How does a small helical protein grip a surface that mixes exposed hydrophobic side chains, charged groups and bare backbone? That is the problem posed by this site on a bacterial SnoaL-like domain-containing protein, where helices, a short strand and a loop meet.

Target sequence: MSIAAELLQLHLRWLVDDNRQWQELIADDIVWDLPYAPSLGHPLRLEGREAVLGHVAWFIGAVKDFRFFDAVVTATADPHHAVARVRAEGLIPSTGRTYRQEYVVFLTARDGHISHLREYFDPVQAALALDAPIAGVPSRSIG

Starting minibinder, 82 residues: SEELKQELLRIYDETMALLKKYGDARDLYQRYYKLYFEFSKIVKDEELSDGETREKFRKLLKDLIEHKKEVEREVARREANQ

The predicted pose of the binder on its target:
Amino acid sequence: MSIAAELLQLHLRWLVDDNRQWQELIADDIVWDLPYAPSLGHPLRLEGREAVLGHVAWFIGAVKDFRFFDAVVTATADPHHAVARVRAEGLIPSTGRTYRQEYVVFLTARDGHISHLREYFDPVQAALALDAPIAGVPSRSIG
Amino acid sequence: SEELKQELLRIYDETMALLKKYGDARDLYQRYYKLYFEFSKIVKDEELSDGETREKFRKLLKDLIEHKKEVEREVARREANQ
Repeated sequence: MSIAAELLQLHLRWLVDDNRQWQELIADDIVWDLPYAPSLGHPLRLEGREAVLGHVAWFIGAVKDFRFFDAVVTATADPHHAVARVRAEGLIPSTGRTYRQEYVVFLTARDGHISHLREYFDPVQAALALDAPIAGVPSRSIG
Repeated sequence: SEELKQELLRIYDETMALLKKYGDARDLYQRYYKLYFEFSKIVKDEELSDGETREKFRKLLKDLIEHKKEVEREVARREANQ
């Protein structure tokens, strides 16, 4: 199993469930791209260890009992690159709703650490769980 | 310390609500999450006394209030240009 695929498995295992160990996996100059996050008013790119750790800490506080399941981790021809498809679920305390998601995550490894994550999630699933609007999509009130 | 923690969380929530209006304010978001990391380190540090925790929360509160004002100024600037 390639170094990138191993790191991606540990990322999924530890991100929420052992965040202290997860923090040791990431490079100081890590970049985390979330191409569909702007649909929820969040930035596409997070740069640097502190911003990434803060984002994860914020997420852990916002979604209770979050877990990954049914992960499929695929090594690529480049041993420093891997991709995973993974399902997740959790509870959003602010709405009382269940968050259900399927992620596609690309990981780049450098010097035995995670240097880049590119994460695709369905912004509609997040918006439904959060009871939040989608940027650029009109909301319609039912009176 | 619980009162200070809740005050910090309220300000974080208010700041996030402002930031979400303009998701392309990348530097302000970066600072928001860096400050959130500092908060998380204080909350998770089992070696801190209650007095040490209160002192760290007070220092963070100053930074967070200053950051929220920065975000408010940016929101006001963007709304004036609409």

The binder's second helix lies across the target's loop (Gly41 to Pro43), strand (Arg45 to Glu47) and helix (Glu50 to Trp58), with the first helix alongside. Each candidate in this ranked series is made from the best design so far, the template, and compared with it. All structures and binding outcomes here are computed, not measured.

Problem: Binder Lys34 rests against target Glu50 and Ala51, and binder Phe37 against target Glu50 and Leu53. Does K34V+F37Y improve predicted binding?

Solution: Yes, it goes up, and this candidate becomes the template. Val34 and Tyr37 keep the same partners, so the contacts do not explain the gain, and neither mutation can take sole credit.

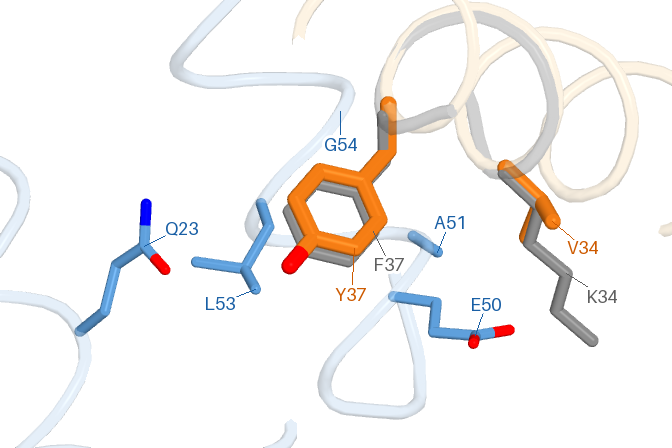
K34V+F37Y near target Glu50, Ala51 and Leu53, with old side chains gray, new ones orange and target residues blue. Dashes in these pictures mark polar contacts in a single prediction; the discussion ignores those that don't recur across predictions.

Problem: Binder Arg26 lies against target Arg45 and forms a salt bridge with Glu47. Can R26N out-bind the template in the prediction?

Solution: No, it ties, and the template stays. Asn26 only grazes target Pro43, which binder Tyr33 now also contacts. The salt bridge seems dispensable.

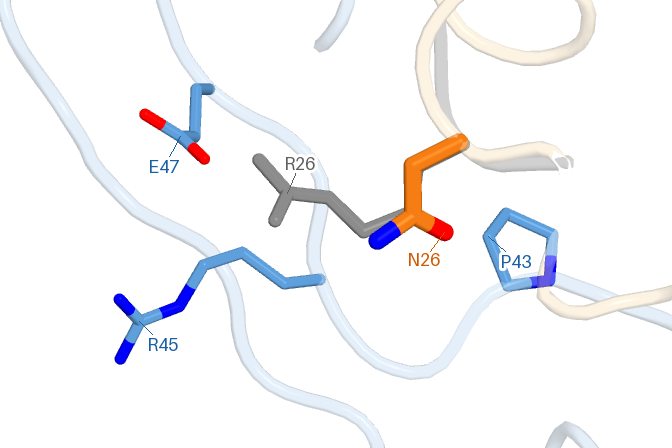
R26N beside target Pro43, Arg45 and Glu47.

Problem: Binder Gln30 touches target Leu46 and Glu47, hydrogen bonding to the latter's backbone. After Q30V, how does modelled binding fare?

Solution: Probably far worse than before. The candidate cannot be placed reliably on the target. Valine's side chain cannot hydrogen bond to the strand, which may be why.

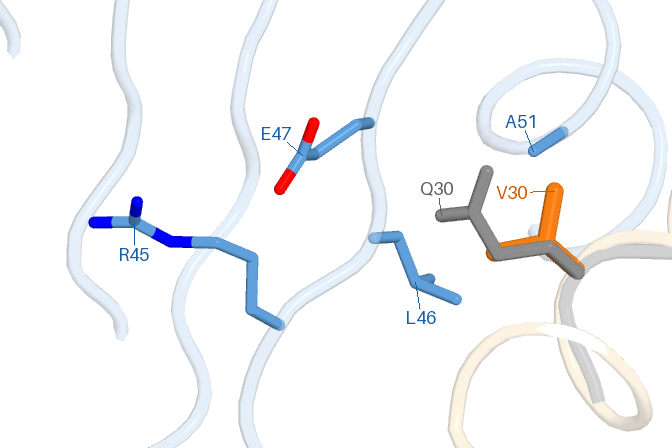
Q30V, laid onto the template's pose, near target Leu46 and Glu47.

Problem: Binder Tyr37 leans on target Glu50 and Leu53. Does Y37M strengthen computed binding?

Solution: No, it drops sharply. Met37 keeps Leu53 but loses Glu50. Binder Glu38 also leaves Glu50's vicinity, while binder Gln30 picks up target Ala51. A broad ring probably covers this helix surface better than a flexible chain.

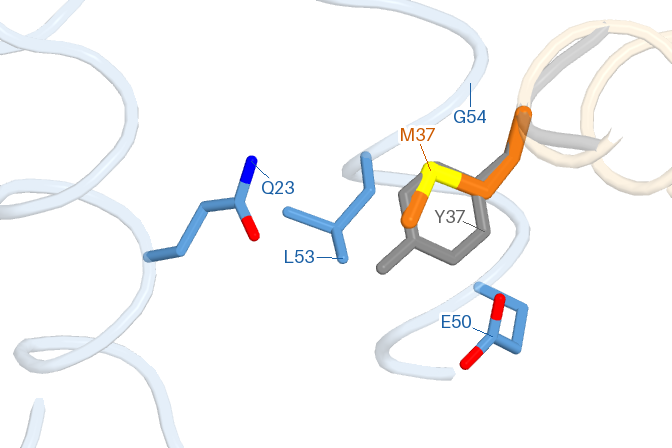
Y37M beside target Glu50 and Leu53.

Problem: Leu19, in the binder's first helix, only brushes target Gly41. Is L19A predicted to beat the template?

Solution: No, it falls far short, with no dependable bound arrangement. So faint a contact does not explain this; perhaps leucine supports the packing of the binder's own helices.

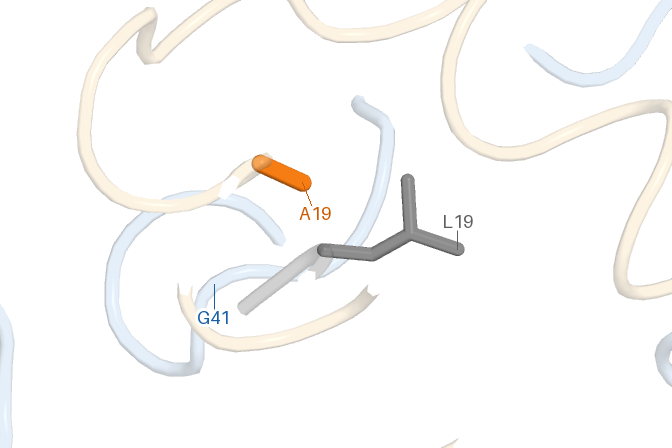
L19A near target Gly41.

Problem: Binder Tyr36 sits against target Ala57 and Trp58. After Y36R, how well is the candidate expected to bind?

Solution: Much less well than before. Arg36 reaches Trp58 but no longer Ala57. A charged, flexible side chain is probably a poor substitute for a ring on this hydrophobic patch.

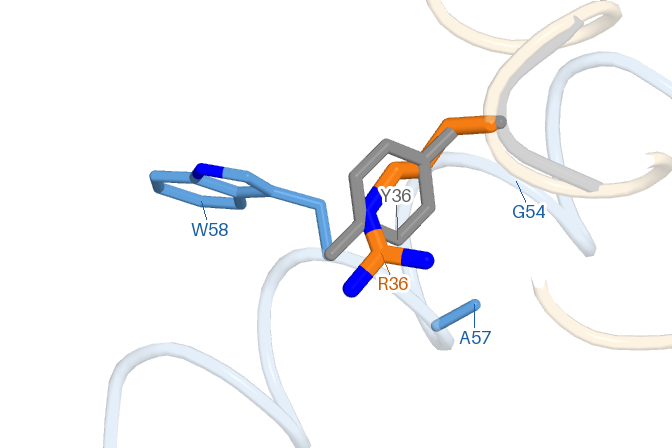
Y36R beside target Ala57 and Trp58.

Problem: Binder Arg26 meets target Arg45 and Glu47, while binder Val34 meets target Glu50 and Ala51. Does R26Y+V34H raise predicted affinity?

Solution: No, it falls. Tyr26 shifts to target Pro43 and Leu44, and His34 hydrogen bonds to Glu50 but gives up Ala51. Binder Tyr33 also loses its hydrogen bond to target His42. The new contacts apparently do not repay the losses, though the blame cannot be divided between the mutations.

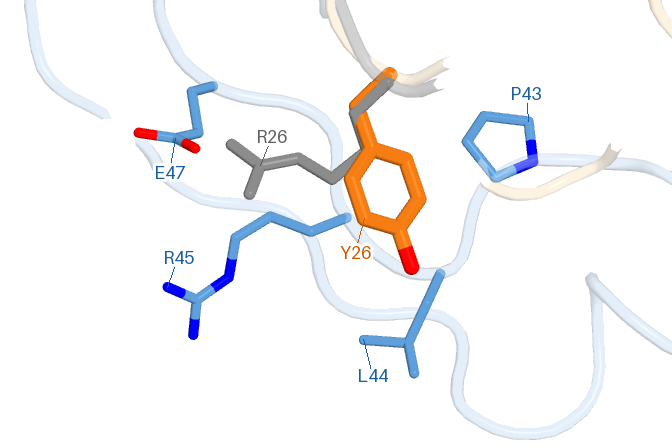
R26Y among target Pro43, Leu44, Arg45 and Glu47.

Problem: Binder Tyr29 covers target Gly41, His42 and Pro43, with a hydrogen bond to the Gly41 backbone. Can Y29V surpass the template's computed binding?

Solution: No, it trails by a wide margin. Val29 touches only Pro43, and binder Met16 loses target Trp58. Valine is likely too small to span the loop.

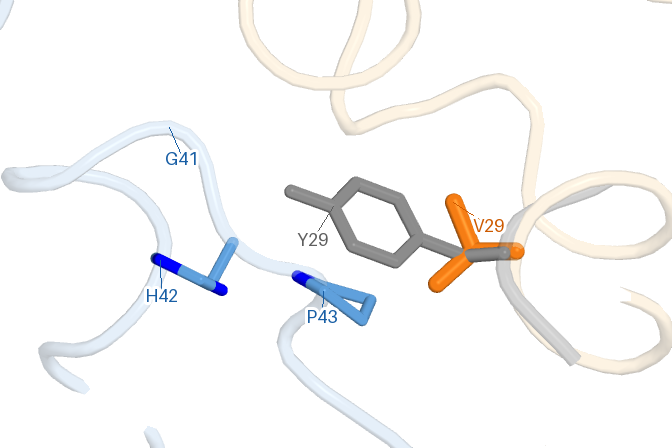
Y29V against target Gly41, His42 and Pro43.

Problem: Lys20, in the binder's first helix, rests on target His42. Where does K20G leave predicted binding?

Solution: Probably lower than before. Gly20 merely skims target Gly41, and the hydrogen bond from binder Tyr33 to His42 disappears. Glycine offers no side chain for packing and may also loosen the helix.

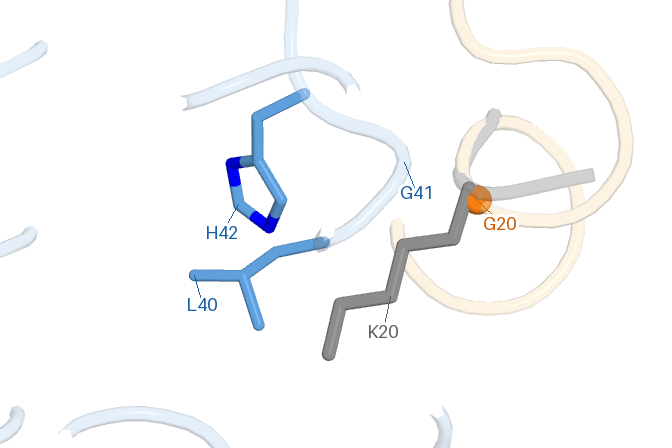
K20G near target Leu40, Gly41 and His42.

Problem: Binder Glu38 sits close to another negative charge, target Glu50. Does E38L help modelled binding?

Solution: No, it is far worse, and no trustworthy pose emerges. Removing a repulsion should help, so the contacts leave this unexplained. The binder may need a polar residue here.

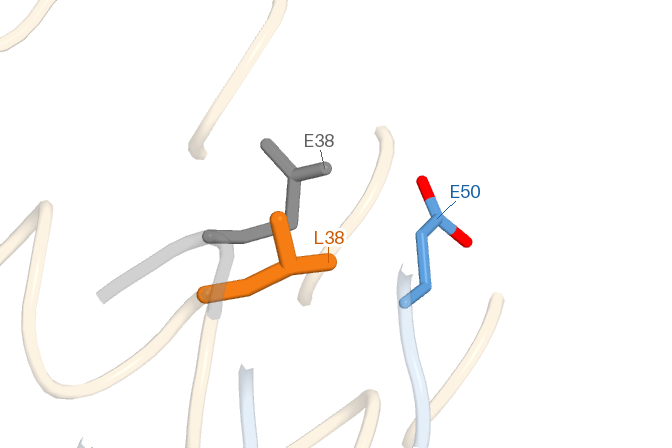
E38L near target Glu50.

Problem: Gly23, in the loop between the binder's first two helices, lightly touches target Gly41, His42 and Pro43. Is G23P expected to out-bind the template?

Solution: Yes, and it is carried forward. Pro23 nestles against target Pro38, Gly41 and His42. Binder Lys20 gains target Gly41, and binder Tyr33 gains target Pro43. The side chain probably fills space that glycine leaves empty.

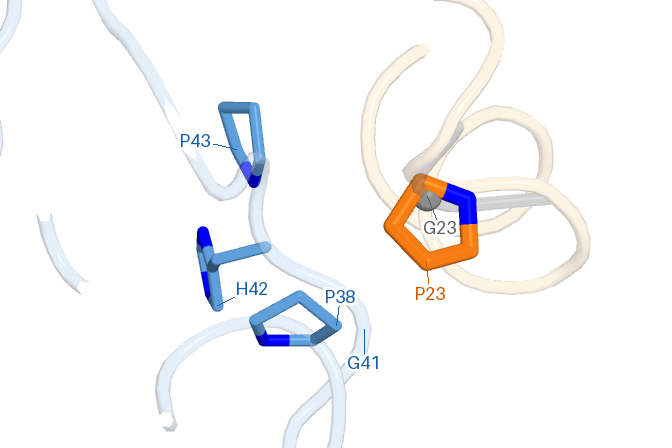
G23P among target Pro38, Gly41, His42 and Pro43.

Problem: Binder Tyr29 still spans target Gly41 to Pro43 and bonds to the Gly41 backbone. After Y29W, how strong is predicted binding?

Solution: Probably stronger than before, so Trp29 joins the template. It lies on His42 and Pro43 without the hydrogen bond, and binder Tyr33 lets go of Pro43. Given the valine result, a broad aromatic surface seems to matter more here than that bond.

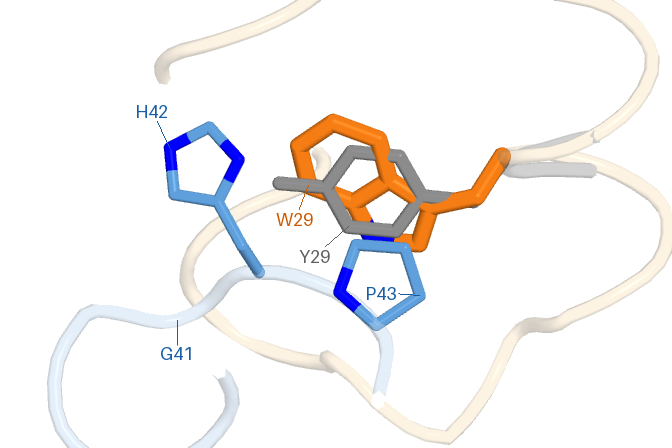
Y29W against target Gly41, His42 and Pro43.

Problem: Binder Lys20 now contacts target Gly41 and His42, while binder Tyr32 has no consistent target partner. Does K20L+Y32E improve computed binding?

Solution: No, it stays about the same, and the template is kept. Leu20 holds the same loop contacts, and Glu32 finds no steady partner either. Considering the loss with glycine, position 20 appears to need bulk more than charge.

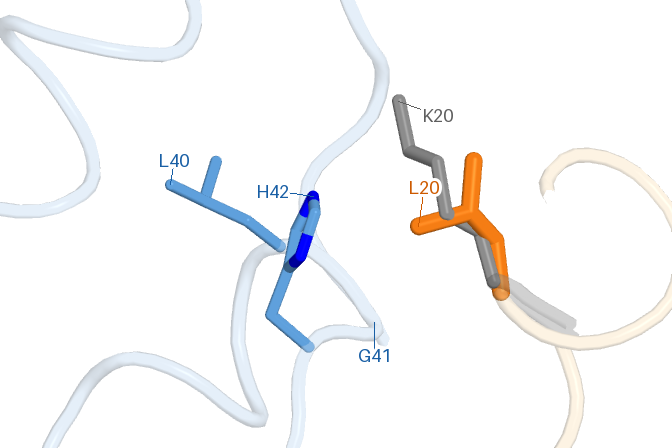
K20L near target Leu40, Gly41 and His42.

Problem: Met16, in the binder's first helix, bridges target His42 and Trp58, and binder Pro23 meets target Pro38, Gly41 and His42. Can M16V+P23L beat the template in the prediction?

Solution: No, it falls far short. Leu23 keeps proline's partners, but Val16 scarcely reaches His42, and both it and binder Tyr33 lose Trp58. Shortening residue 16 is the likelier cause, although no candidate tests it alone.

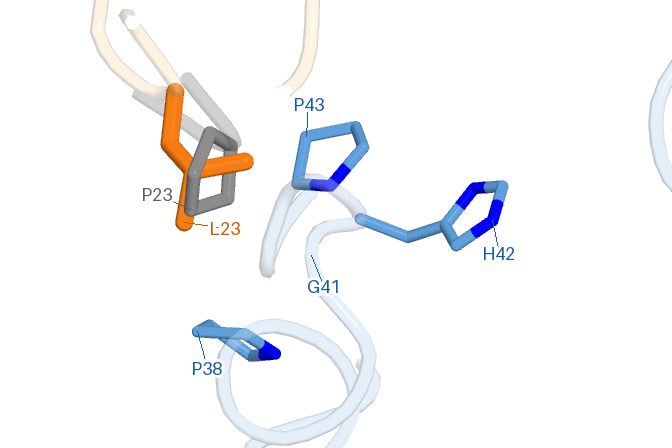
P23L beside target Pro38, Gly41 and His42.

Problem: Lys44, late in the binder's second helix, just brushes target Asn19. After K44I, what binding is expected?

Solution: Probably about the same as before, so lysine stays. Ile44 makes only a glancing contact with target Arg20, suggesting that this position is too peripheral to contribute much.

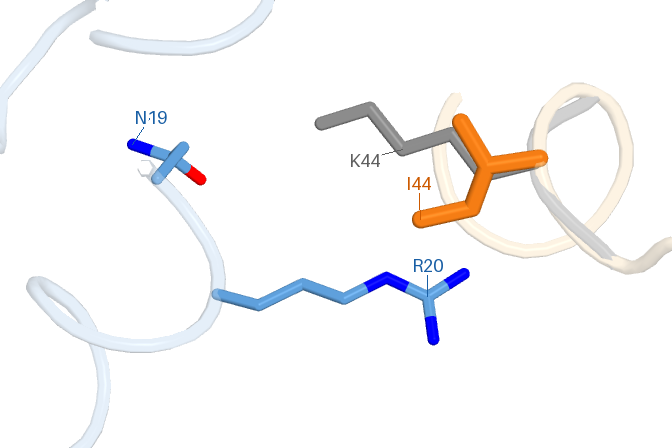
K44I near target Asn19 and Arg20.

Problem: Binder Tyr36 still covers target Ala57 and Trp58. Does Y36S increase predicted affinity?

Solution: No, it goes down. Ser36 touches target Gly54 instead. As with arginine, losing the ring's cover over the hydrophobic patch is the probable cost.

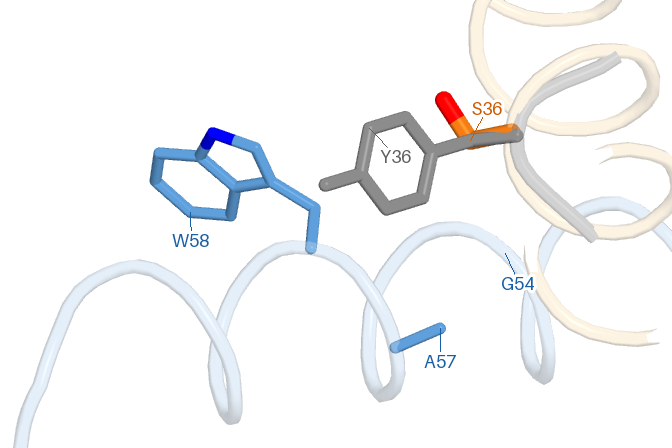
Y36S beside target Gly54, Ala57 and Trp58.

Problem: Binder Gln30 bonds to the backbone of target Glu47, and binder Tyr36 lies on target Ala57 and Trp58. Can Q30N+Y36F exceed the template's modelled binding?

Solution: No, it draws level and is not adopted. Asn30 preserves the hydrogen bond and Phe36 the packing, while binder Arg26 comes near the like charge of target Arg45. An amide at 30 and a ring at 36 appear sufficient.

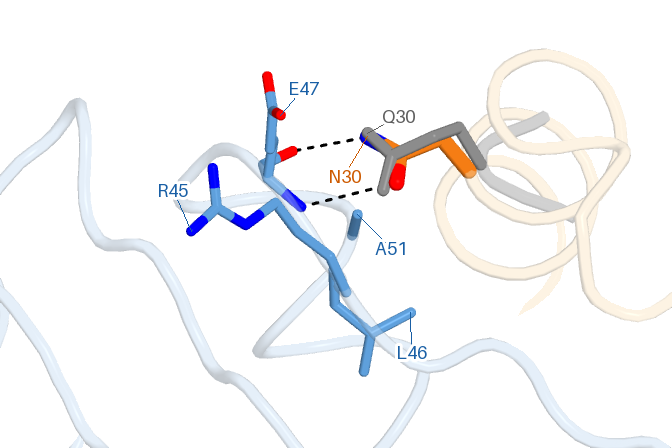
Q30N beside target Arg45, Leu46 and Glu47.

Problem: Binder Pro23 fits against target Pro38, Gly41 and His42. After P23Y, how well is the candidate predicted to bind?

Solution: Probably about as well as before, and proline remains. Tyr23 reaches the same residues, which suggests that filling this space matters more than proline's rigidity.

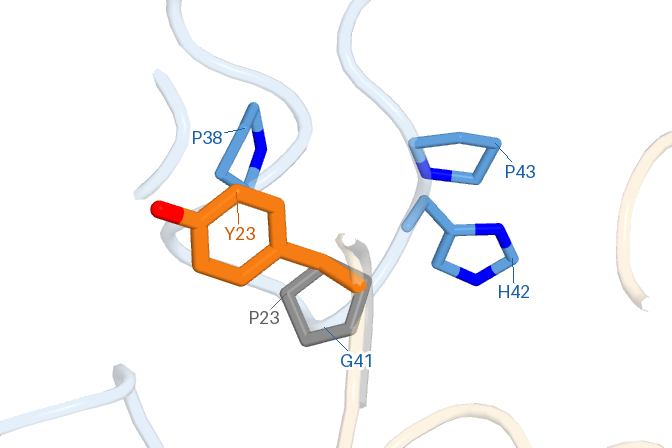
P23Y beside target Pro38, Gly41 and His42.

The best design overall carries G23P+Y29W+K34V+F37Y. Its interface is confidently modelled, and its predicted binding is far better than that of the start.

Final sequence: SEELKQELLRIYDETMALLKKYPDARDLWQRYYVLYYEFSKIVKDEELSDGETREKFRKLLKDLIEHKKEVEREVARREANQ

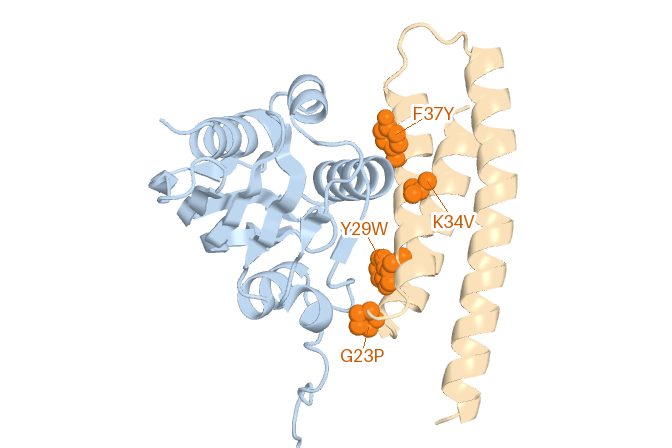
The final complex, with the target pale blue, the binder pale orange and the side chains of G23P+Y29W+K34V+F37Y as orange spheres.

So what does this target want? Around its Gly41 to Pro43 loop, the predictions favor generous packing from the binder: tryptophan at 29, proline or tyrosine at 23, and a substantial side chain such as lysine or leucine at 20. At the strand, they favor an amide at binder position 30 that can bond to the backbone of target Glu47.

Along the target helix, the favored design places aromatic rings at binder positions 36 and 37, with valine at 34. Binder Met16 and Tyr33 link target His42 to Trp58, although Tyr33 is never varied.

The predictions argue against small side chains at binder positions 20, 29 and probably 16, against giving up the rings at 36 or 37, and against valine at 30. They also favor keeping binder Leu19 and Glu38, even though the target contacts alone give little reason to value either.